# Substitutions in a minibinder against thioredoxin

The target was thioredoxin from Leptolyngbyaceae.

Target sequence: MQSAIDHKDFQQEVLQSAIPVVVHFWAPWCGLCRMIEPHLNSLAHEFGTGLKLVGINADDNLHLASNYQIRDLPTVLIFEQGKLLRRIDQLHRKEELPRLLKDALQPLAVES

Starting binder sequence: DEEEEEEEFSEEEVEEIFKELREALKKNINSKDPFKKFLVRRILIILKKEKEFEDKEDRRNYVKLGKRIIKELKQ

Here is the predicted structure of the unmutated complex.
């Protein structure tokens, strides 16, 4: 469940979120970004109400992308309680993403 | 049946925007400002794709991004 947001919504939707937020920076010209989107949606769905997934078009949000030093796309940031927990970038293949997300989200999935 | 909002860029407009992008690149390539460095990287991507624009929607998106970058660098 990936919601599209921009820099005006970032404070409210990401930094002030009560649950962890996976932020996907993408751009229209980024083919790999489109390829990983189903994986992100599947993972967010697996976590249910315990995880929020948002997408940010880096081309429309230049200041926000600059503030987080978005150099390569896709870049996935994981926030908890307003703090950046993990950065996933430099992806070469979509198949790398599930493991990296699992490793990053494992501490958040403490519930048994 | 008339579309007013989504302007197509003429070949002359595209050439002018790319010319401005090259000038902006040259002017800012050695900037130490983090935002300008980020924008320069975006300019390089756009310029690399310049001759690969076969899809009109992709071309329009890159040209629009280019104009936005030029505006940011003029501030």
């Amino acid at each position: 469940m990936q919601s599209a947001i921009d820099h005006k919504d970032f404070q409210q939707e990401v930094l002030q979120s009560a649950i962890p937020v996976v932020v996907h920076f993408w751009a229209p010209w980024c083919g790999l970004c489109r390829m990983i989107e189903p994986h992100l949606n599947s993972l967010a769905h697996e976590f249910g109400t315990g995880l929020k997934l948002v997408g940010i078009n880096a081309d429309d949000n230049l200041h926000l992308a600059s503030n987080y030093q978005i150099r390569d796309l896709p870049t996935v940031l994981i926030f908890e309680q307003g703090k950046l927990l993990r950065r996933i970038d430099q992806l070469h293949r979509k198949e790398e993403l599930p493991r990296l997300l699992k490793d990053a989200l494992q501490p958040l999935a403490v519930e048994s | 049946d008339e579309e007013e909002e989504e302007e197509e860029f003429s070949e002359e407009e595209v050439e002018e925007i790319f010319k401005e992008l090259r000038e902006a690149l040259k002017k800012n390539i050695n900037s130490k400002d983090p935002f300008k460095k980020f924008l320069v990287r975006r300019i390089l991507i756009i310029l690399k794709k310049e001759k690969e624009f076969e899809d009109k929607e992709d071309r329009r998106n890159y040209v629009k991004l280019g104009k936005r970058i030029i505006k940011e660098l003029k501030q």

All structures and binding changes described here were predicted by a computational model, not measured.

## F35Y and I45M

The first mutant altered the binder's second helix, where F35 lay against target L62, H63 and S66, and I45 against target W29. When F35Y and I45M were applied, predicted binding went up.

Y35 and M45 kept the same partners. Tyrosine's hydroxyl may have suited the partly polar patch, or flexible methionine may have fitted the tryptophan better, but the effects were not separated. This mutant became the reference, the best design so far, on which substitutions were made until another surpassed it.

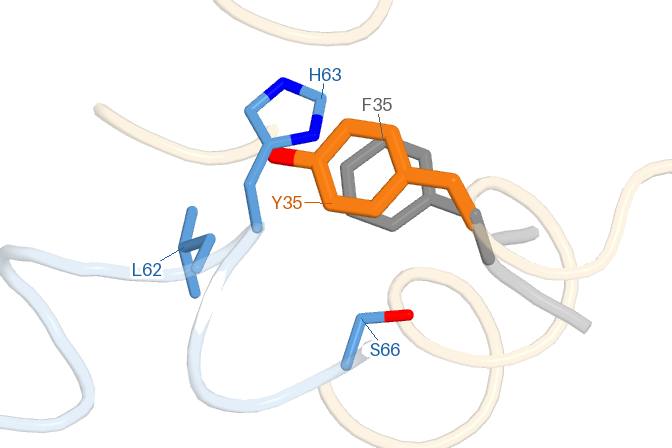
F35Y, with the old side chain in gray, the new one in orange, and target L62, H63 and S66 in blue. Only one of the repeated predictions is pictured each time, with dashes for its possible hydrogen bonds; the description keeps to bonds found in a majority of the models.

## D58V and L65T

In the binder's third helix, D58 touched target W29 and L65 rested against target D59. With D58V and L65T, the mutant ranked far below the reference in predicted binding.

No reliable bound arrangement emerged. Valine and threonine both branch next to the backbone and are less favorable in helices than leucine, so strain in this helix was one possible cause.

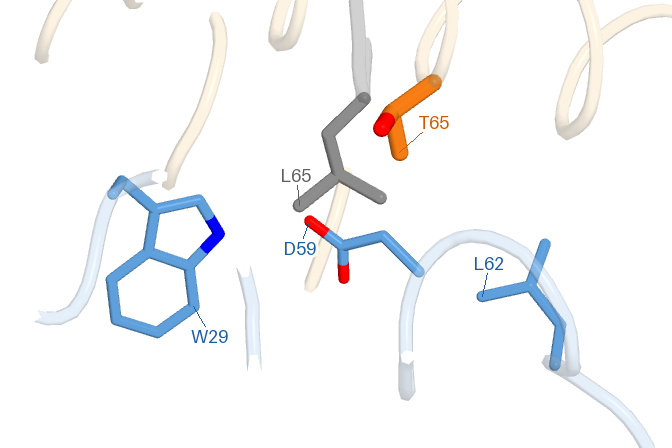
L65T beside target W29, D59 and L62.

## Y35F, F38L, N61S and L65H

Binder Y35 and F38 shared target L62 and S66, while binder N61 met target P28 and W29, and binder L65 met target D59. Once Y35F, F38L, N61S and L65H were introduced, binding was expected to decrease sharply relative to the reference.

The mutant could not be placed on the target with confidence. Phenylalanine had already served at position 35 in the starting design, which cast more suspicion on the other three substitutions.

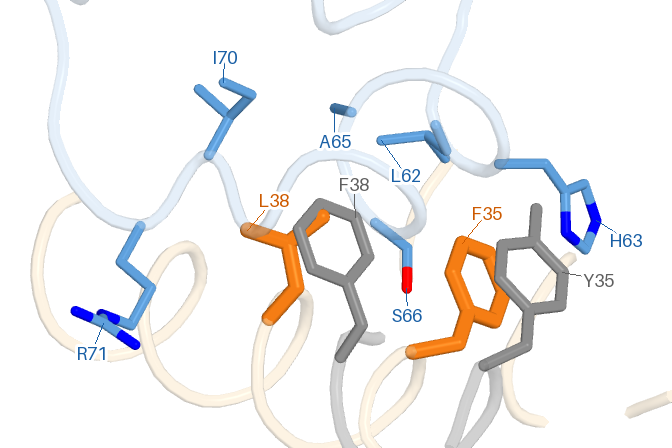
F38L and Y35F with target L62, H63, A65, S66, I70 and R71.

## Y35F, M45P, N61H and G66A

Binder Y35 sat against target L62, H63 and S66, binder M45 and N61 both touched target W29, and binder G66 had no lasting partner. When Y35F, M45P, N61H and G66A were applied, predicted binding went down steeply.

The modelled complex was too uncertain to interpret. Proline was a natural suspect, since it lacks the backbone amide hydrogen that a helix uses for hydrogen bonding, but it was not tested alone.

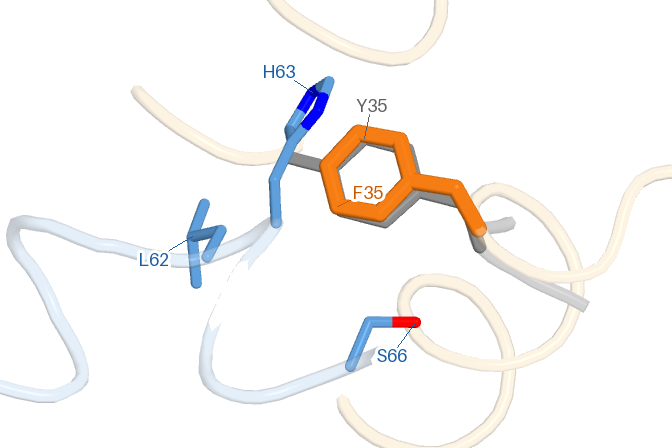
Y35F near target L62, H63 and S66.

## Y35Q, F38W, D58F and R68K

Binder Y35 and F38 covered the target's L62 patch, and binder D58 touched target W29. Binder R68 hydrogen-bonded to the backbone of target D59, formed a salt bridge with D60 and leaned on L62. With Y35Q, F38W, D58F and R68K, the mutant was predicted to rank far below the reference.

No convincing binding mode was found. Removing one ring, enlarging another and adding a third may have spoiled the fit, though no substitution could be singled out.

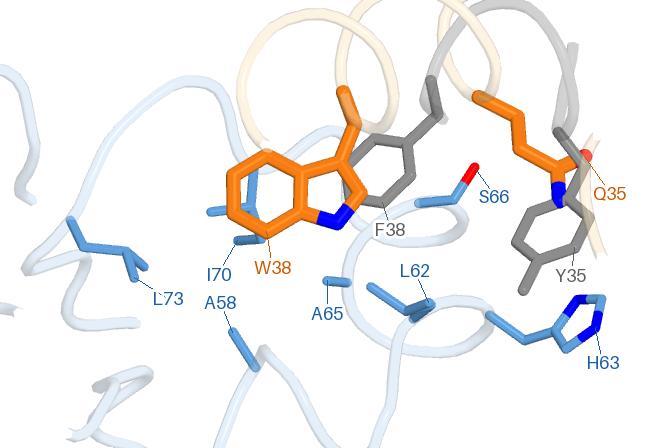
F38W and Y35Q among target A58, L62, H63, A65, S66, I70 and L73.

## Y35H

This mutant changed only binder Y35, whose ring lay against target L62, H63 and S66. Once Y35H was made, binding was expected to decrease greatly.

That substitution alone left the binder without a dependable position on the target. Histidine is aromatic, but smaller and more polar than tyrosine or phenylalanine, both of which had been accommodated here. The patch therefore seemed to need a larger, more hydrophobic ring.

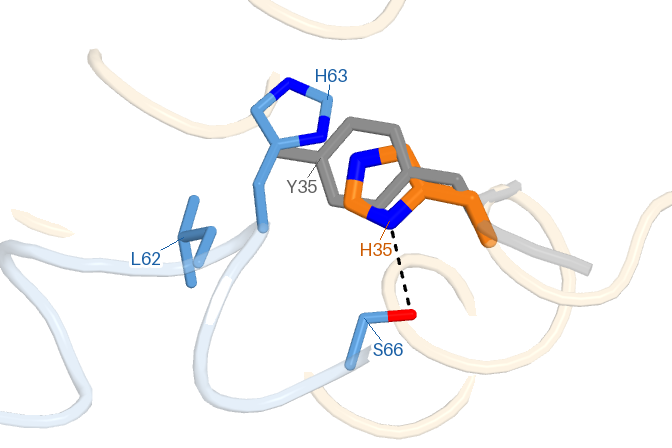
Y35H with target L62, H63 and S66.

## N61E

Binder N61, in the third helix, rested on the target loop residues P28 and W29. When N61E was applied, predicted binding went up.

E61 touched the same residues and formed no new salt bridge, so the contacts did not fully explain the gain. Glutamate's extra methylene may have fitted the rings better, and it also favors helices more than asparagine does. The mutant became the reference, carrying F35Y, I45M and N61E.

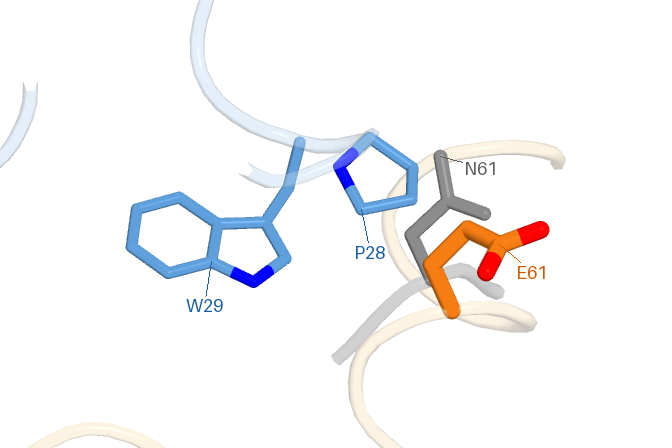
N61E beside target P28 and W29.

## E61T

The binder's new glutamate, lying against target P28 and W29, was exchanged for threonine. With E61T, the mutant ranked far below the reference in predicted binding.

T61 still reached both residues, but other contacts shifted. Binder D58 left target W29, and binder R42 traded its hydrogen bond to the backbone of target I70 for a salt bridge with target D59. The short, branched side chain may have changed how the helix sat, at a cost the new salt bridge did not repay.

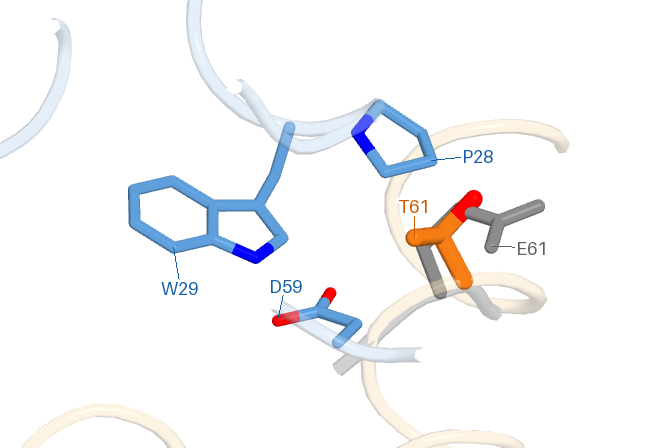
E61T with target P28, W29 and D59.

## F38I and E61M

Binder F38 lay across target L62, A65 and S66, and binder E61 adjoined target P28 and W29. Once F38I and E61M were introduced, binding was expected to fall far short of the reference.

The prediction settled on no trustworthy complex. Both new residues were hydrophobic, but isoleucine lacks phenylalanine's broad, flat face and methionine lacks glutamate's charge. Either difference could have mattered.

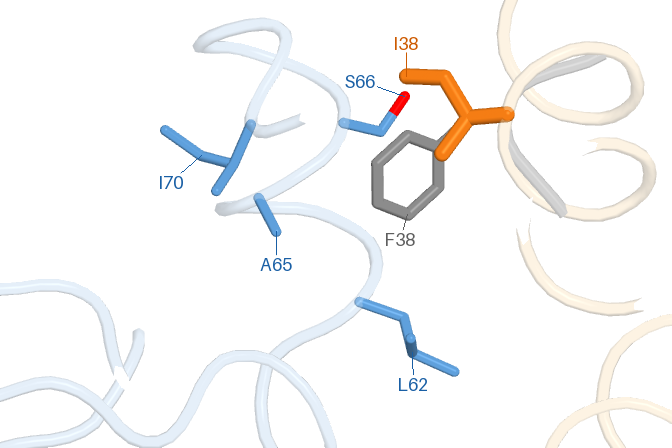
F38I, with the mutant superimposed on the reference's pose, near target L62, A65, S66 and I70.

## L39I, E61I, L65N and R68Y

Binder L39 touched target L62, binder E61 met target P28 and W29, and binder L65 and R68 both contacted target D59, with R68 also pairing with D60. When L39I, E61I, L65N and R68Y were applied, computed binding dropped heavily.

The binder's placement became uncertain. Tyrosine could not supply a positive charge for target D60, and asparagine offered less nonpolar surface than leucine, so both were plausible contributors.

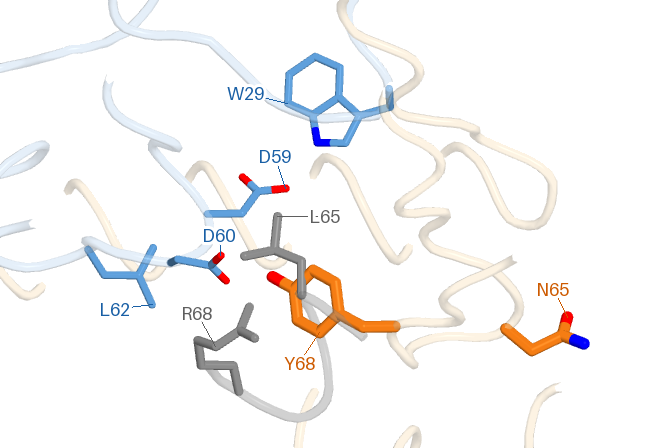
R68Y and L65N, overlaid on the reference's pose, with target W29, D59, D60 and L62.

## L39W, R41Q, D58E and L65K

Binder L39, D58 and L65 touched target L62, W29 and D59, respectively, while binder R41 lay against the like-charged target R71. With L39W, R41Q, D58E and L65K, the mutant was predicted to rank far below the reference.

No new contacts could be assigned reliably. Any relief of repulsion by R41Q was apparently outweighed, perhaps by tryptophan's bulk or by the loss of leucine at position 65.

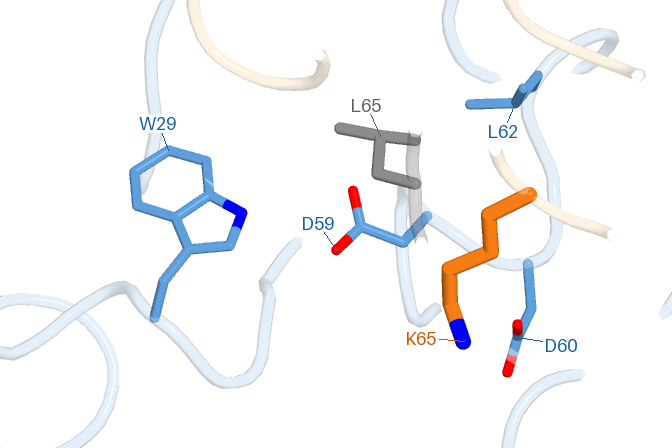
L65K near target W29, D59, D60 and L62.

## F38K, M45H, E61R and R68K

Binder F38 covered target L62, A65 and S66, binder M45 and E61 met target W29, and binder R68 paired with target D60. Once F38K, M45H, E61R and R68K were made, binding was expected to decrease steeply.

The mutant had no well-defined bound position. Possible causes included putting a charge where a nonpolar ring had packed and reversing the charge at position 61.

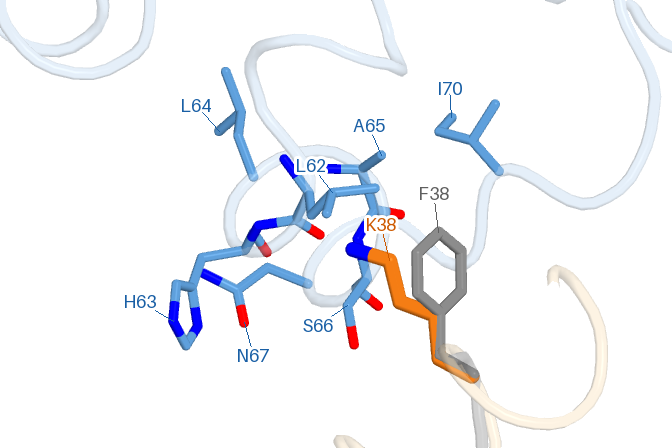
F38K, placed in the reference's pose, among target L62, H63, L64, A65, S66, N67 and I70.

## Y35A, F38Q, R42L and Y62V

The binder rings Y35 and F38 lay on the target's L62 patch, binder R42 hydrogen-bonded to the backbone of target I70, and binder Y62 touched target W29. When Y35A, F38Q, R42L and Y62V were applied, predicted binding went down sharply.

No credible complex resulted. Removing three aromatic side chains at once probably stripped away too much packing surface.

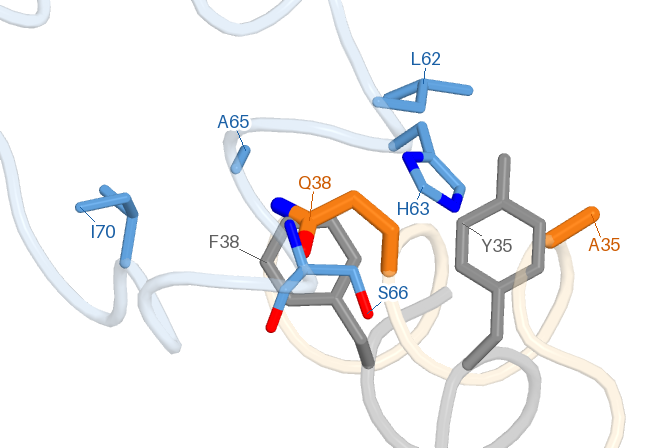
F38Q and Y35A with target L62, H63, A65, S66 and I70.

## D58E and L65M

Binder D58 adjoined target W29, and binder L65 adjoined target D59. With D58E and L65M, the mutant ranked far below the reference in modelled binding.

Although one substitution preserved charge and the other hydrophobicity, the binder could no longer be positioned reliably. Together with the earlier D58V and L65T mutant, this suggested that exact length or shape mattered at one or both positions.

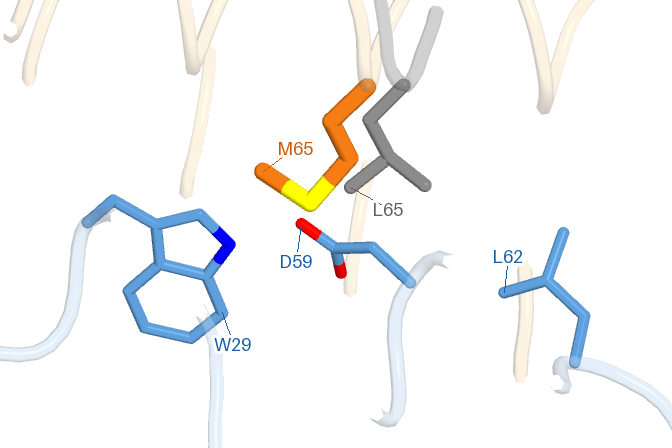
L65M beside target W29, D59 and L62.

## F38M, R41Q, R42Y and Y62R

Binder F38 rested on the target's L62 patch, while binder R41, R42 and Y62 met target R71, the I70 backbone and W29, respectively. Once F38M, R41Q, R42Y and Y62R were introduced, a large decrease in binding was expected.

The bound geometry was unresolved. Every mutant so far that replaced F38 had fared badly, hinting that its ring mattered, although each had carried other substitutions.

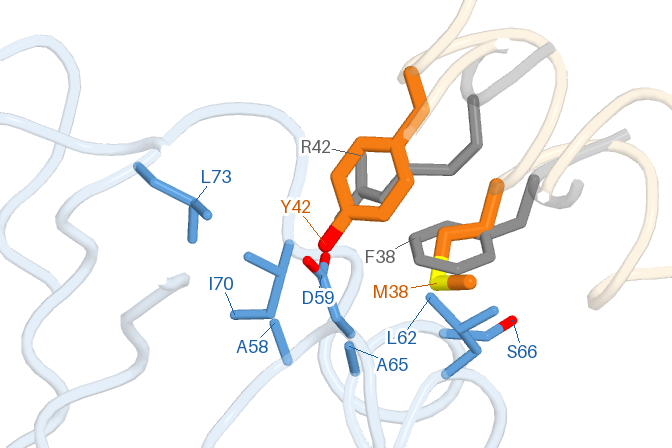
F38M and R42Y among target A58, D59, L62, A65, S66, I70 and L73.

## E4D, R42Q, Y62M and V63M

Binder R42 hydrogen-bonded to the backbone of target I70, and binder Y62 lay against target W29. Binder E4, in a loop, and V63, in the third helix, made no consistent target contact. When E4D, R42Q, Y62M and V63M were applied, predicted binding went up.

Q42 only grazed I70, M62 stayed against W29, and D4 and M63 had no regular partners. Elsewhere, binder D58 gained a salt bridge with target R34, and binder L65 reached W29. The flexible methionine at position 62 may have let the helix settle closer, but its contribution was not isolated. All four substitutions passed into the new reference.

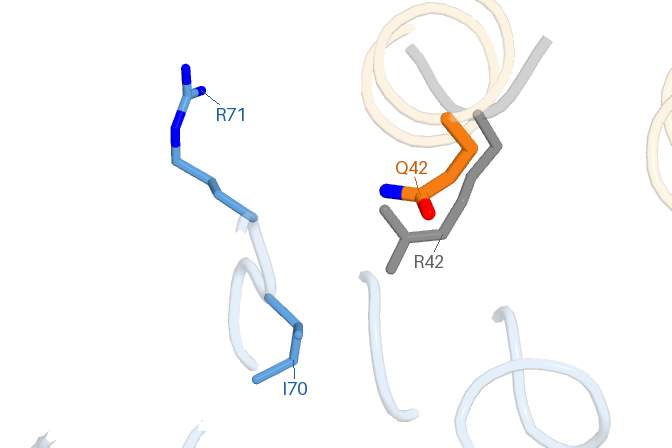
R42Q with target I70 and R71.

## P34L and E61I

Binder P34, in the second helix, brushed target S66, and binder E61 lay against target P28 and W29. With P34L and E61I, the mutant was predicted to rank far below the reference.

L34 and I61 kept those same contacts, which left the loss unexplained. Isoleucine, like the threonine tried at position 61, branches near the backbone and lacks a charge, so the two mutants may have shared a weakness. P34L could also have contributed.

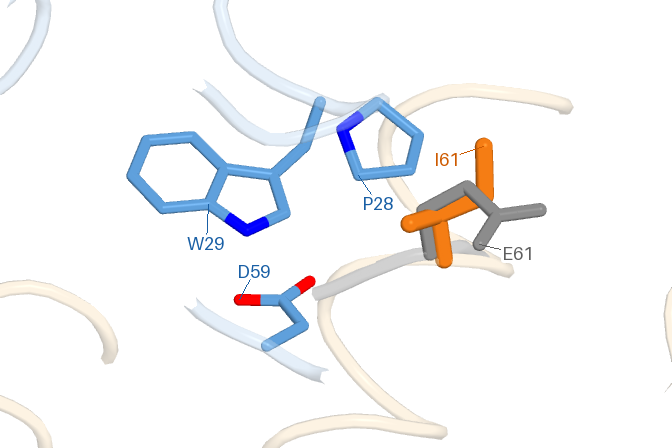
E61I near target P28, W29 and D59.

## F38L, L39F, R68K and E72M

Binder F38, L39 and R68 all touched target L62, with R68 also bonding to target D59 and D60. Binder E72 only skimmed target L62 and H63. Once F38L, L39F, R68K and E72M were made, binding was expected to decrease greatly.

No dependable interface was predicted. Swapping the neighboring phenylalanine and leucine preserved their combined hydrophobicity but moved the ring, which may have disrupted the fit around target L62.

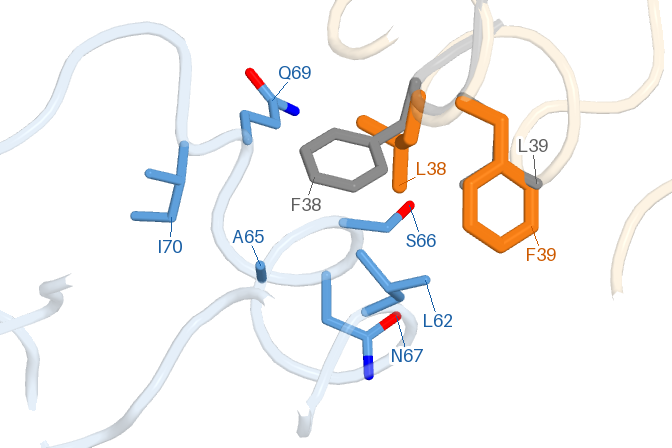
F38L and L39F, superimposed on the reference's pose, with target L62, A65, S66, N67, Q69 and I70.

## F53L, R68K, I69V and K71R

Binder F53, in a loop, touched target W29, and binder R68 engaged target D59, D60 and L62. Binder I69 and K71 had no persistent target partners. When F53L, R68K, I69V and K71R were applied, predicted binding went up, and all four substitutions were kept.

L53 made only glancing contact with W29. K68 retained the salt bridge with D60 but lost arginine's other contacts, and binder L39 left target L62. These losses did not explain the improvement. The result did suggest that R68K alone had not caused the earlier declines in mutants containing it.

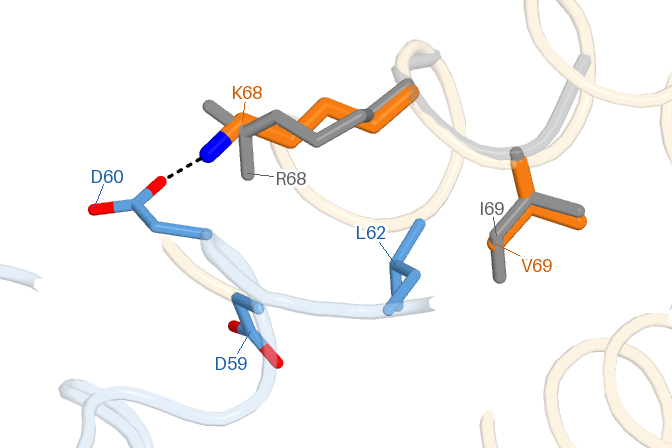
R68K and I69V beside target D59, D60 and L62.

## The resulting design

That last mutant was the best overall, ranking far above the start in predicted binding, with a confidently modelled interface. It carried E4D, F35Y, R42Q, I45M, F53L, N61E, Y62M, V63M, R68K, I69V and K71R.

Final binder sequence: DEEDEEEEFSEEEVEEIFKELREALKKNINSKDPYKKFLVRQILMILKKEKELEDKEDRREMMKLGKKVIRELKQ

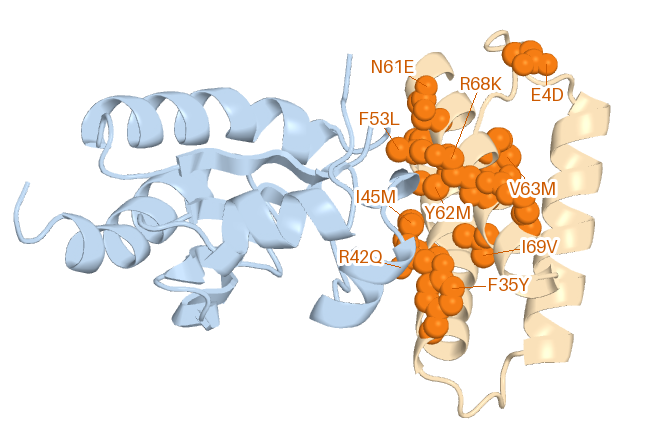
The whole final complex, with the target in pale blue, the binder in pale orange and side chains that differ from the start as orange spheres.

## What the target wanted from a binder

The predictions favored packing at two sites. On the target's helical patch of L62, H63, A65 and S66, they favored six-membered aromatic rings, supplied by binder Y35 and F38. Around target W29, they favored a cluster of nonpolar M45, M62 and L65 together with charged K49, D58 and E61. Glutamate at position 61 had the clearest support, because N61E was the only improvement made by a single substitution.

The favored design also matched two target charges, with aspartate at binder position 58 for R34 and a positive side chain at position 68, where lysine or arginine served, for D60. It tolerated binder R41 near the like-charged target R71.

The predictions argued most directly against histidine at binder position 35 and threonine at 61. They also discouraged proline at 45 and any of the tested replacements of F38, D58 or L65, even conservative ones, although that evidence came only from mutants with several substitutions.